# Side-chain substitutions in a minibinder against a DUF721 protein

The target was a DUF721 domain-containing protein from Candidatus Falkowbacteria, possibly a single domain of it. The site combined largely hydrophobic helical surfaces, an acidic patch and an adjoining strand.

Target sequence: MFTPIKNILISNVKSSGFSRQVDAAQAIEFFDKVIVEIFGSNVREKAKALYFKNQSLTIACLSSVFIQEMYLRRSKIIREINKKLGGEVVKSLKFRI

Starting binder, 63 residues in three helices: DEANLSPEDREIFLNQEFVRLFLRLLNAVQSGAPEEIIRENSRRFERFIREHPEIVAKVLAQQ

A model of the two together, with the target as the first chain:
Amino acid sequence: MFTPIKNILISNVKSSGFSRQVDAAQAIEFFDKVIVEIFGSNVREKAKALYFKNQSLTIACLSSVFIQEMYLRRSKIIREINKKLGGEVVKSLKFRI
Amino acid sequence: DEANLSPEDREIFLNQEFVRLFLRLLNAVQSGAPEEIIRENSRRFERFIREHPEIVAKVLAQQ
């Protein structure tokens, strides 16, 4: 079962317009890297990107105090993610607990 | 953690988690990562397929 699924996905990556799903997945991955670069590795326990919808990345945070810290730096976070993506993919961050 | 998401947002979360797991596995194989890393990523990918077969079917059908 798993081997045929891997083969189907590999084929789709090469031959289809999978790029929006890839951009969304990469935005989530790059968010996690970017916040470690800005805040240090302990941030992994405090915030995590959940999903990307309507040009907005939704982020789960442990506390409202940490939401404020992230919000203050939101423009830098967005800029660094988009730099890694090579385009203006993420336009905003949404925070939730 | 997909807790407390609306059904629509949970589906988006799970679709994107599936693609993330696939890309992590693909990148590990293509970069020649240590075999332990490839096996760990493969286990996570396969576990997701077992736990969310309806998500997997939907993502594959969208292609």
């Amino acid at each position: 079962m798993f081997t045929p699924i891997k083969n189907i996905l590999i084929s789709n990556v090469k031959s289809s317009g999978f790029s929006r799903q890839v951009d969304a997945a990469q935005a989530i991955e790059f968010f996690d890297k970017v916040i470690v670069e800005i805040f240090g590795s302990n941030v992994r326990e405090k915030a995590k990107a959940l999903y990307f919808k309507n040009q907005s990345l939704t982020i789960a945070c442990l506390s409202s105090v940490f939401i404020q810290e992230m919000y203050l730096r939101r423009s830098k976070i967005i800029r660094e993610i988009n730099k890694k993506l090579g385009g203006e993919v993420v336009k905003s961050l949404k925070f939730r607990i | 953690d997909e807790a407390n998401l609306s059904p629509e947002d949970r589906e988006i979360f799970l679709n994107q988690e599936f693609v993330r797991l696939f890309l992590r596995l693909l990148n590990a194989v293509q970069s020649g990562a240590p075999e332990e890393i490839i096996r760990e990523n493969s286990r996570r990918f396969e576990r997701f397929i077992r736990e969310h077969p309806e998500i997997v079917a939907k993502v594959l059908a969208q292609q």

All structures and effects came from computational prediction, and none was confirmed by experiment. Each step made substitutions in the best design so far, called the template.

## 1. Positions 4, 13 and 18

The first step changed N to G at position 4, F to Y at position 13 and F to R at position 18, with a negative predicted effect. Binder Y13 still lay against target L50 and Y51, but G4 lost a backbone hydrogen bond to target R96, R18 gave up the packing on target L9, and the pose shifted. Replacing a hydrophobic contact with a charge was a plausible cause.

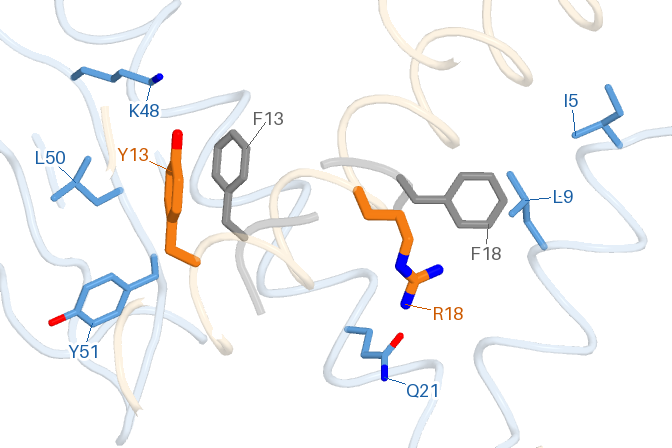
F to Y at position 13 and F to R at position 18 near target L9, L50 and Y51, with old side chains gray, new ones orange and target residues blue. Dashes in these pictures mark polar contacts in a single prediction; a bond that most other predictions lack is treated as absent in the text.

## 2. Positions 20, 22 and 56

Changing R to Y at position 20, F to M at position 22 and V to L at position 56 had a strongly negative predicted effect. Binder Y20 traded a salt bridge with target E29 for a hydrogen bond to D32. Binder M22 no longer reached target I10, and L56 left target I5, so charge pairing and packing may both have suffered.

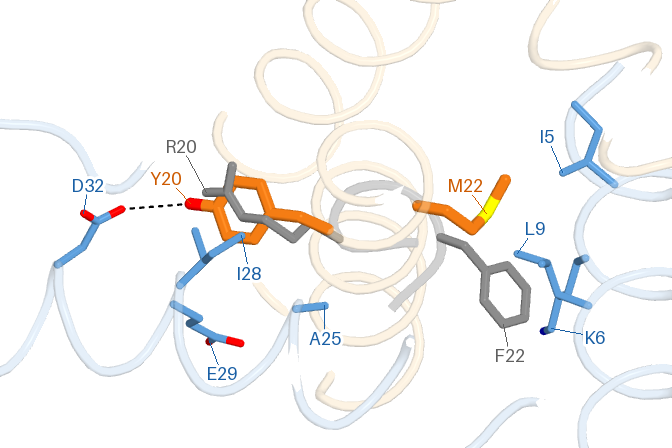
R to Y at position 20 and F to M at position 22, with target L9, E29 and D32.

## 3. Positions 9 and 19

For D to F at position 9 with V to H at position 19, the predicted effect was strongly negative, and the binder could not be placed reliably. Its D9 had formed a hydrogen bond to target Y51 and a salt bridge to K53, neither possible for phenylalanine. Histidine may also have fitted poorly among target F18, Q21 and A25.

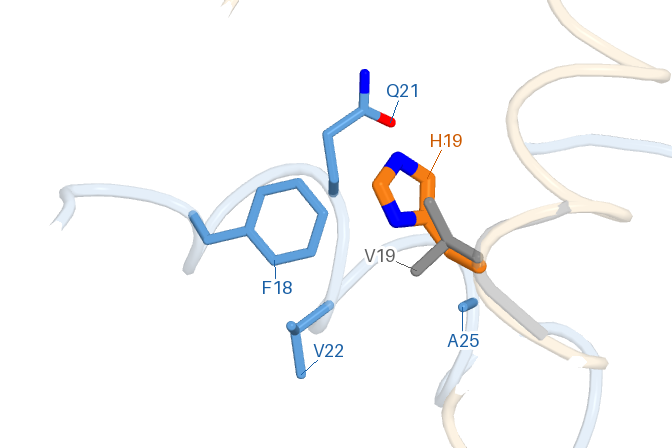
V to H at position 19, overlaid on the earlier pose beside target F18, Q21 and A25.

## 4. Positions 8 and 25

Substituting E to R at position 8 and L to H at position 25 was neutral in the prediction. Binder H25 kept leucine's contact with target K6, while R8 brought a like charge near target K53 at no evident net cost. The starting design remained the template.

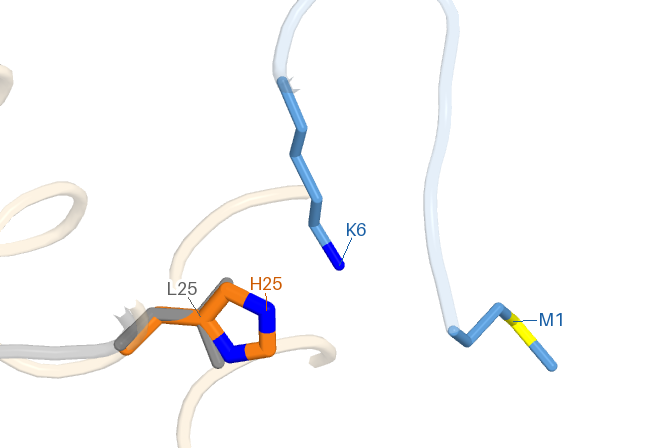
L to H at position 25, with target M1 and K6.

## 5. Positions 5 and 9

The pair L to S at position 5 and D to L at position 9 produced a large negative predicted effect, leaving no dependable pose. Both original residues had rested on target Y51. Serine offered less hydrophobic surface, and leucine lacked aspartate's charge, so either could have loosened this end of the interface.

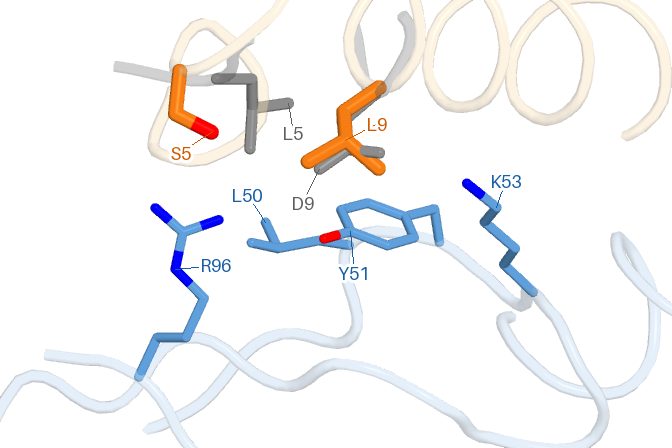
L to S at position 5 and D to L at position 9, near target Y51 and K53.

## 6. Positions 13, 16 and 63

This step combined F to H at position 13, Q to N at position 16 and Q to I at position 63, and its predicted effect was positive. Binder H13 gained a hydrogen bond to the backbone of target L50, while the shorter N16 preserved one to the backbone of target F52. Binder I63 presented a more hydrophobic surface to target N12 and F18. Either strand bonding or packing could have helped, and all three substitutions entered the template.

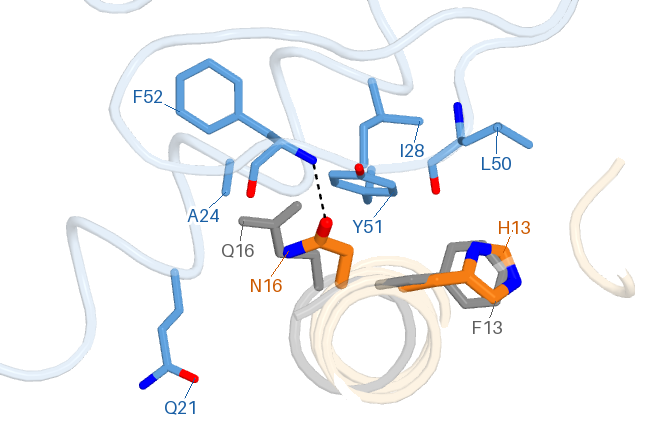
F to H at position 13 and Q to N at position 16, beside target L50, Y51 and F52.

## 7. Positions 41 and 42

With N to H at position 41 and S to D at position 42, the prediction hardly moved. Binder position 41 had no stable target contact, and D42 replaced a hydrogen bond to target K6 with a salt bridge. Neither substitution was kept.

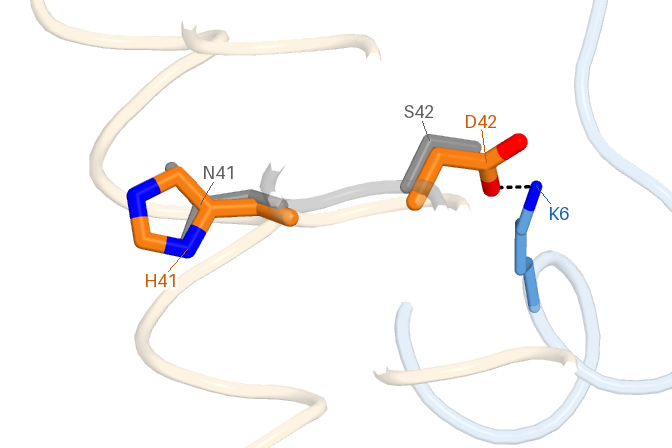
N to H at position 41 and S to D at position 42, with target K6.

## 8. Positions 9, 20 and 22

A strongly negative predicted effect followed from D to G at position 9, R to Q at position 20 and F to M at position 22. No trustworthy pose emerged, probably because the binder had lost its charged partners for target K53, E29 and D32, along with a ring covering target L9, I10 and F18.

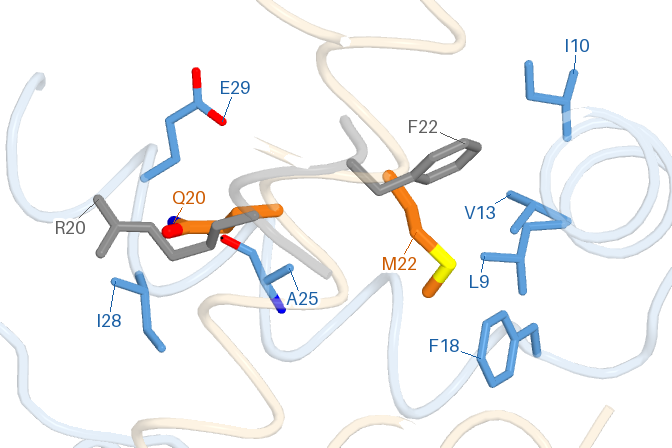
R to Q at position 20 and F to M at position 22, near target L9, F18 and E29.

## 9. Positions 13 and 16

Changing H to Y at position 13 and N to Q at position 16 had a neutral predicted effect, and the template stood. Binder Y13 packed against target L50 and Y51 in place of histidine's hydrogen bond, while Q16 still bonded to the backbone of target F52. Either amide length therefore seemed workable.

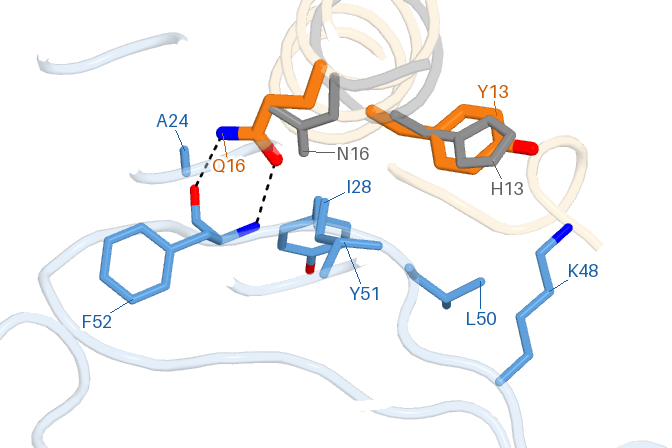
H to Y at position 13 and N to Q at position 16, with target L50, Y51 and F52.

## 10. Positions 16, 22 and 49

Together, N to G at position 16, F to L at position 22 and I to G at position 49 were strongly negative in the prediction, and the pose became uncertain. The glycines removed the side chains meeting target F52, F2 and I5 and may have destabilized the binder's helices. Leucine also offered less surface than phenylalanine.

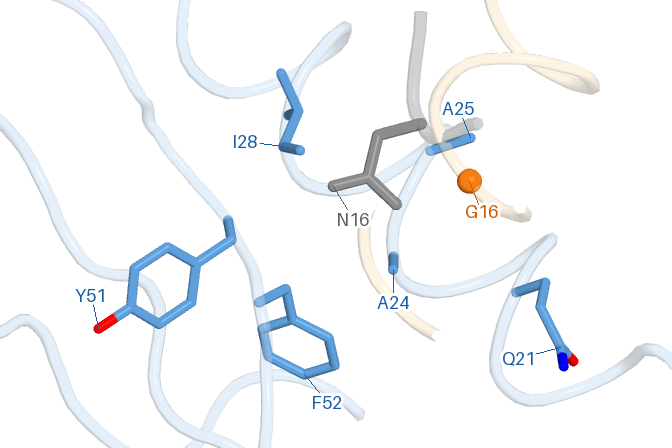
N to G at position 16, beside target I28, Y51 and F52.

## 11. Positions 4 and 26

The substitutions N to G at position 4 and L to Y at position 26 had a positive predicted effect, and both were carried forward. Binder L26 had only grazed target I10 and V13, whereas the larger tyrosine settled against them. Position 4 stayed marginal, making the ring the likelier contributor, although it was not tested alone.

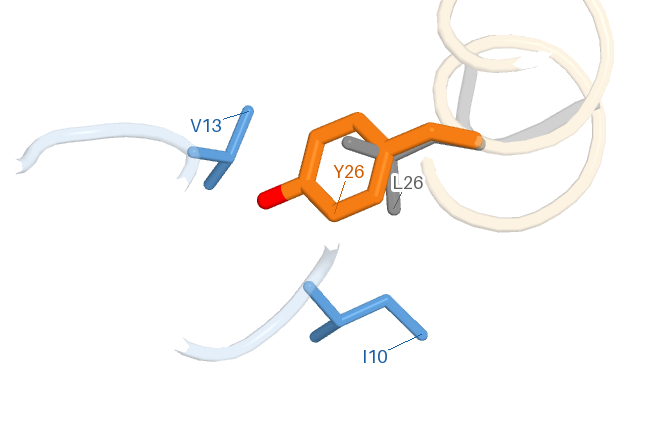
L to Y at position 26, with target I10 and V13.

## 12. Positions 29 and 42

Pairing V to T at position 29 with S to D at position 42 made no appreciable predicted difference, so the template was retained. Binder T29 had no lasting target contact. D42 again paired with target K6 without net benefit, perhaps because water competes well for surface charges.

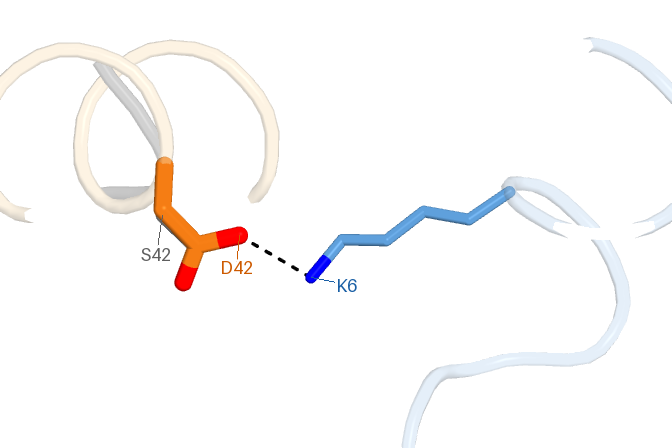
S to D at position 42, beside target K6.

## 13. Positions 9 and 49

For D to I at position 9 and I to V at position 49, the predicted effect was negative. Binder I9 still touched target Y51 but lost both the hydrogen bond to it and the salt bridge to K53. Since binder V49 kept its contacts with target F2 and I5, the polar losses seemed the better explanation.

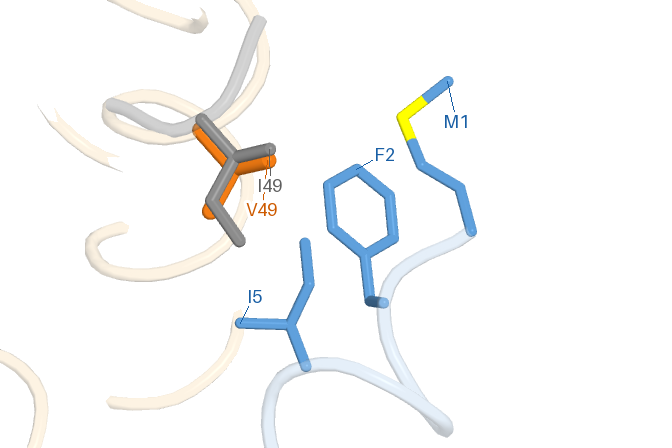
I to V at position 49, with target F2 and I5.

## 14. Positions 1 and 15

Changing D to S at position 1 and N to R at position 15 gave a positive predicted effect and a new template. Binder S1 only brushed target A60 and R96, and R15 made no stable contact. A backbone hydrogen bond appeared between binder V59 and target Q21, but the contacts did not clearly explain the gain.

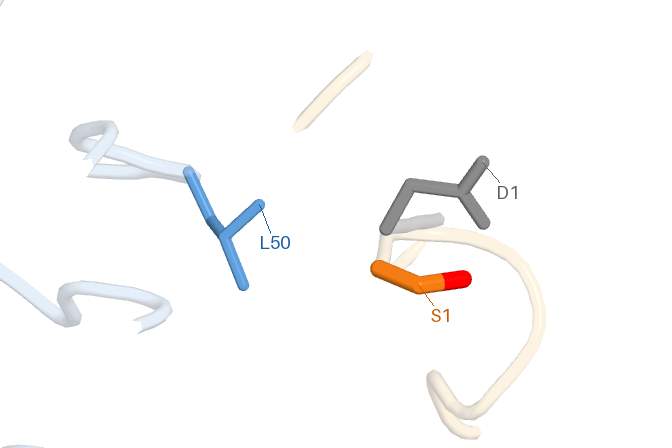
D to S at position 1, with target L50.

## 15. Positions 20 and 46

The combination of R to M at position 20 and E to P at position 46 was predicted to be strongly negative. Binder M20 lost arginine's packing and its salt bridges to target E29 and D32. Proline may have distorted the binder's second helix, where positions 46, 49 and 50 all left target F2.

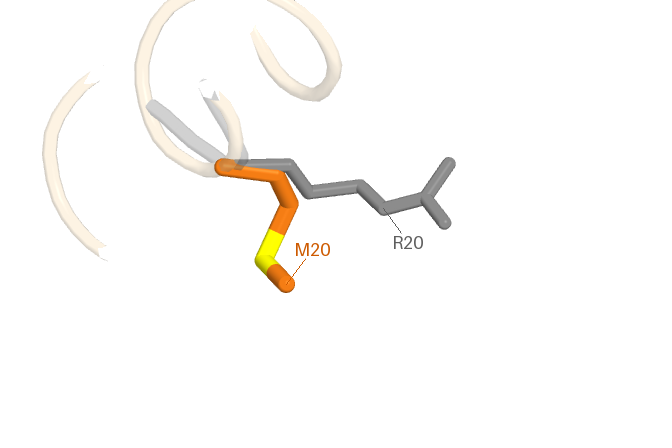
R to M at position 20, with the old binder overlaid on the new pose.

## 16. Positions 29 and 49

After V to R at position 29 and I to V at position 49, the prediction was essentially unchanged, and neither was adopted. Binder R29 approached the like charge of target K6, and V49 lost target I5. New polar contacts from binder S42 and E46 to target K6 may have compensated.

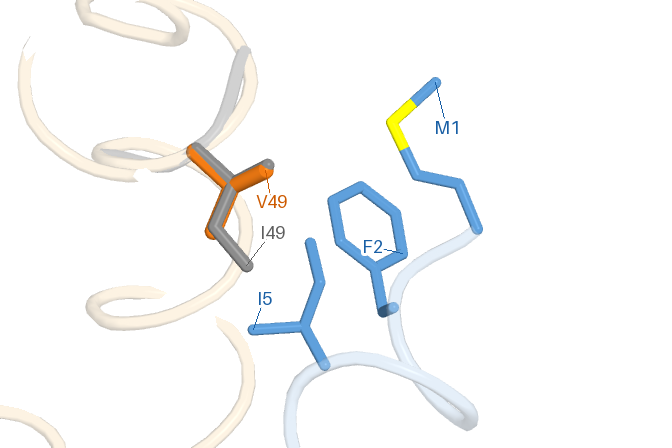
I to V at position 49, near target M1, F2 and I5.

## 17. Positions 5, 16 and 56

This step introduced L to N at position 5, N to K at position 16 and V to I at position 56. Its predicted effect was strongly negative, with no reliable placement. Lysine probably could not reproduce the amide's bond to the backbone of target F52, and asparagine may have covered target Y51 less well than leucine.

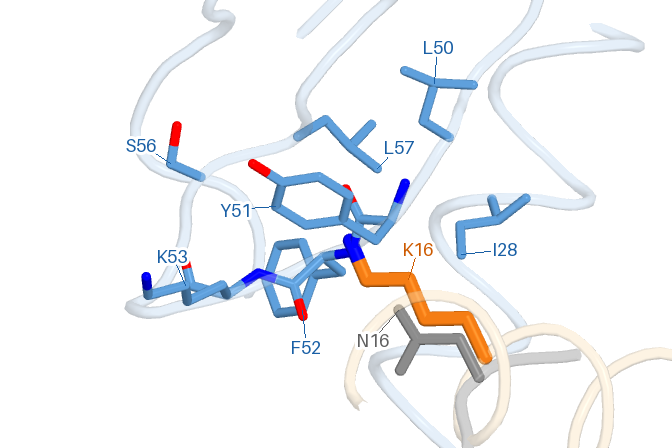
N to K at position 16, overlaid on the earlier pose near target Y51, F52 and K53.

## 18. Positions 49 and 62

Substituting I to F at position 49 and Q to K at position 62 had a negative predicted effect. Binder F49 still met target F2 and I5, and K62 remained peripheral. Binder F22 lost target V13, possibly through a shift caused by the bulkier residue 49, but the cause was unclear.

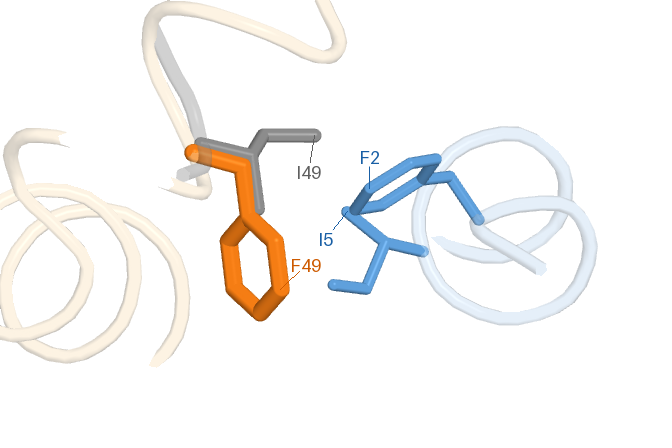
I to F at position 49, with target F2 and I5.

## 19. Positions 5, 9 and 20

With L to E at position 5, D to I at position 9 and R to Y at position 20, the predicted effect was strongly negative. The binder adopted another pose in which none of the three held a stable contact, plausibly because its anchors on the target's strand and acidic patch had gone together.

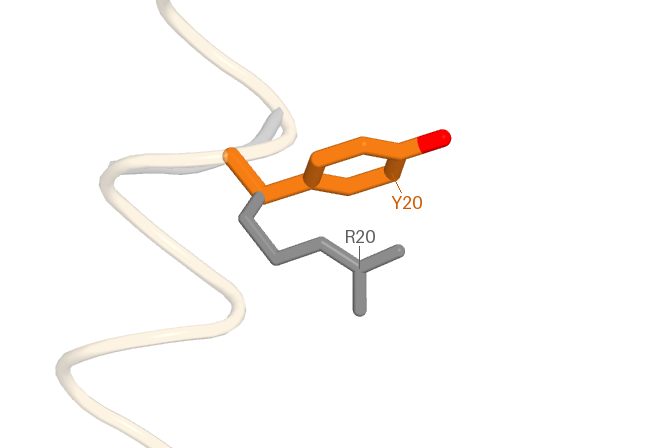
R to Y at position 20, with the old binder superimposed on the new pose.

## The resulting design and the target's preferences

The best design came from step 14 and retained the substitutions of steps 6 and 11. Relative to the start, the predicted effect was strongly positive, and the interface was modelled with confidence.

Final sequence: SEAGLSPEDREIHLRNEFVRLFLRLYNAVQSGAPEEIIRENSRRFERFIREHPEIVAKVLAQI

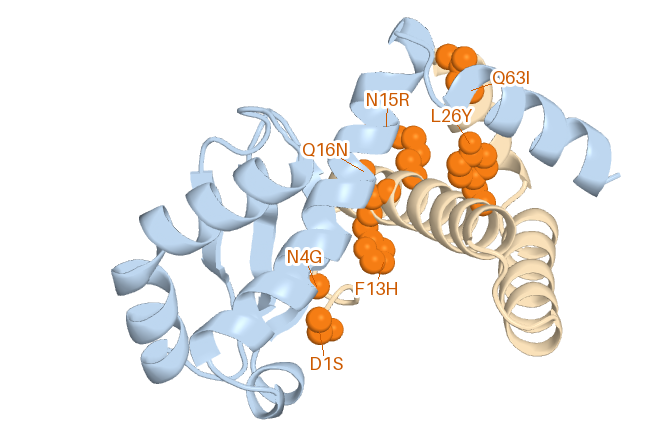
The final complex, with the target pale blue, the binder pale orange and side chains differing from the start as orange spheres.

Because substitutions always came in groups, preferences at single positions remained inferences. Along the target's strand, the predictions favored a binder with hydrophobic L5 against target Y51, acidic D9 for target Y51 and K53, and an amide at position 16 for the backbone of target F52. Histidine or tyrosine suited position 13. At the acidic patch, they favored binder R20 paired with target E29 and D32.

Over target L9, I10 and V13, the favored binder carried aromatic rings at positions 18, 22 and 26. It kept compact V19 near target A25, and a branched aliphatic residue at position 49 near target F2 and I5. An added salt bridge to target K6 brought no evident benefit. The predictions disfavored designs that removed the charge at binder position 9 or 20, abandoned the amide at 16, stripped the rings from 18 or 22, or put glycine or proline into the contacting helices.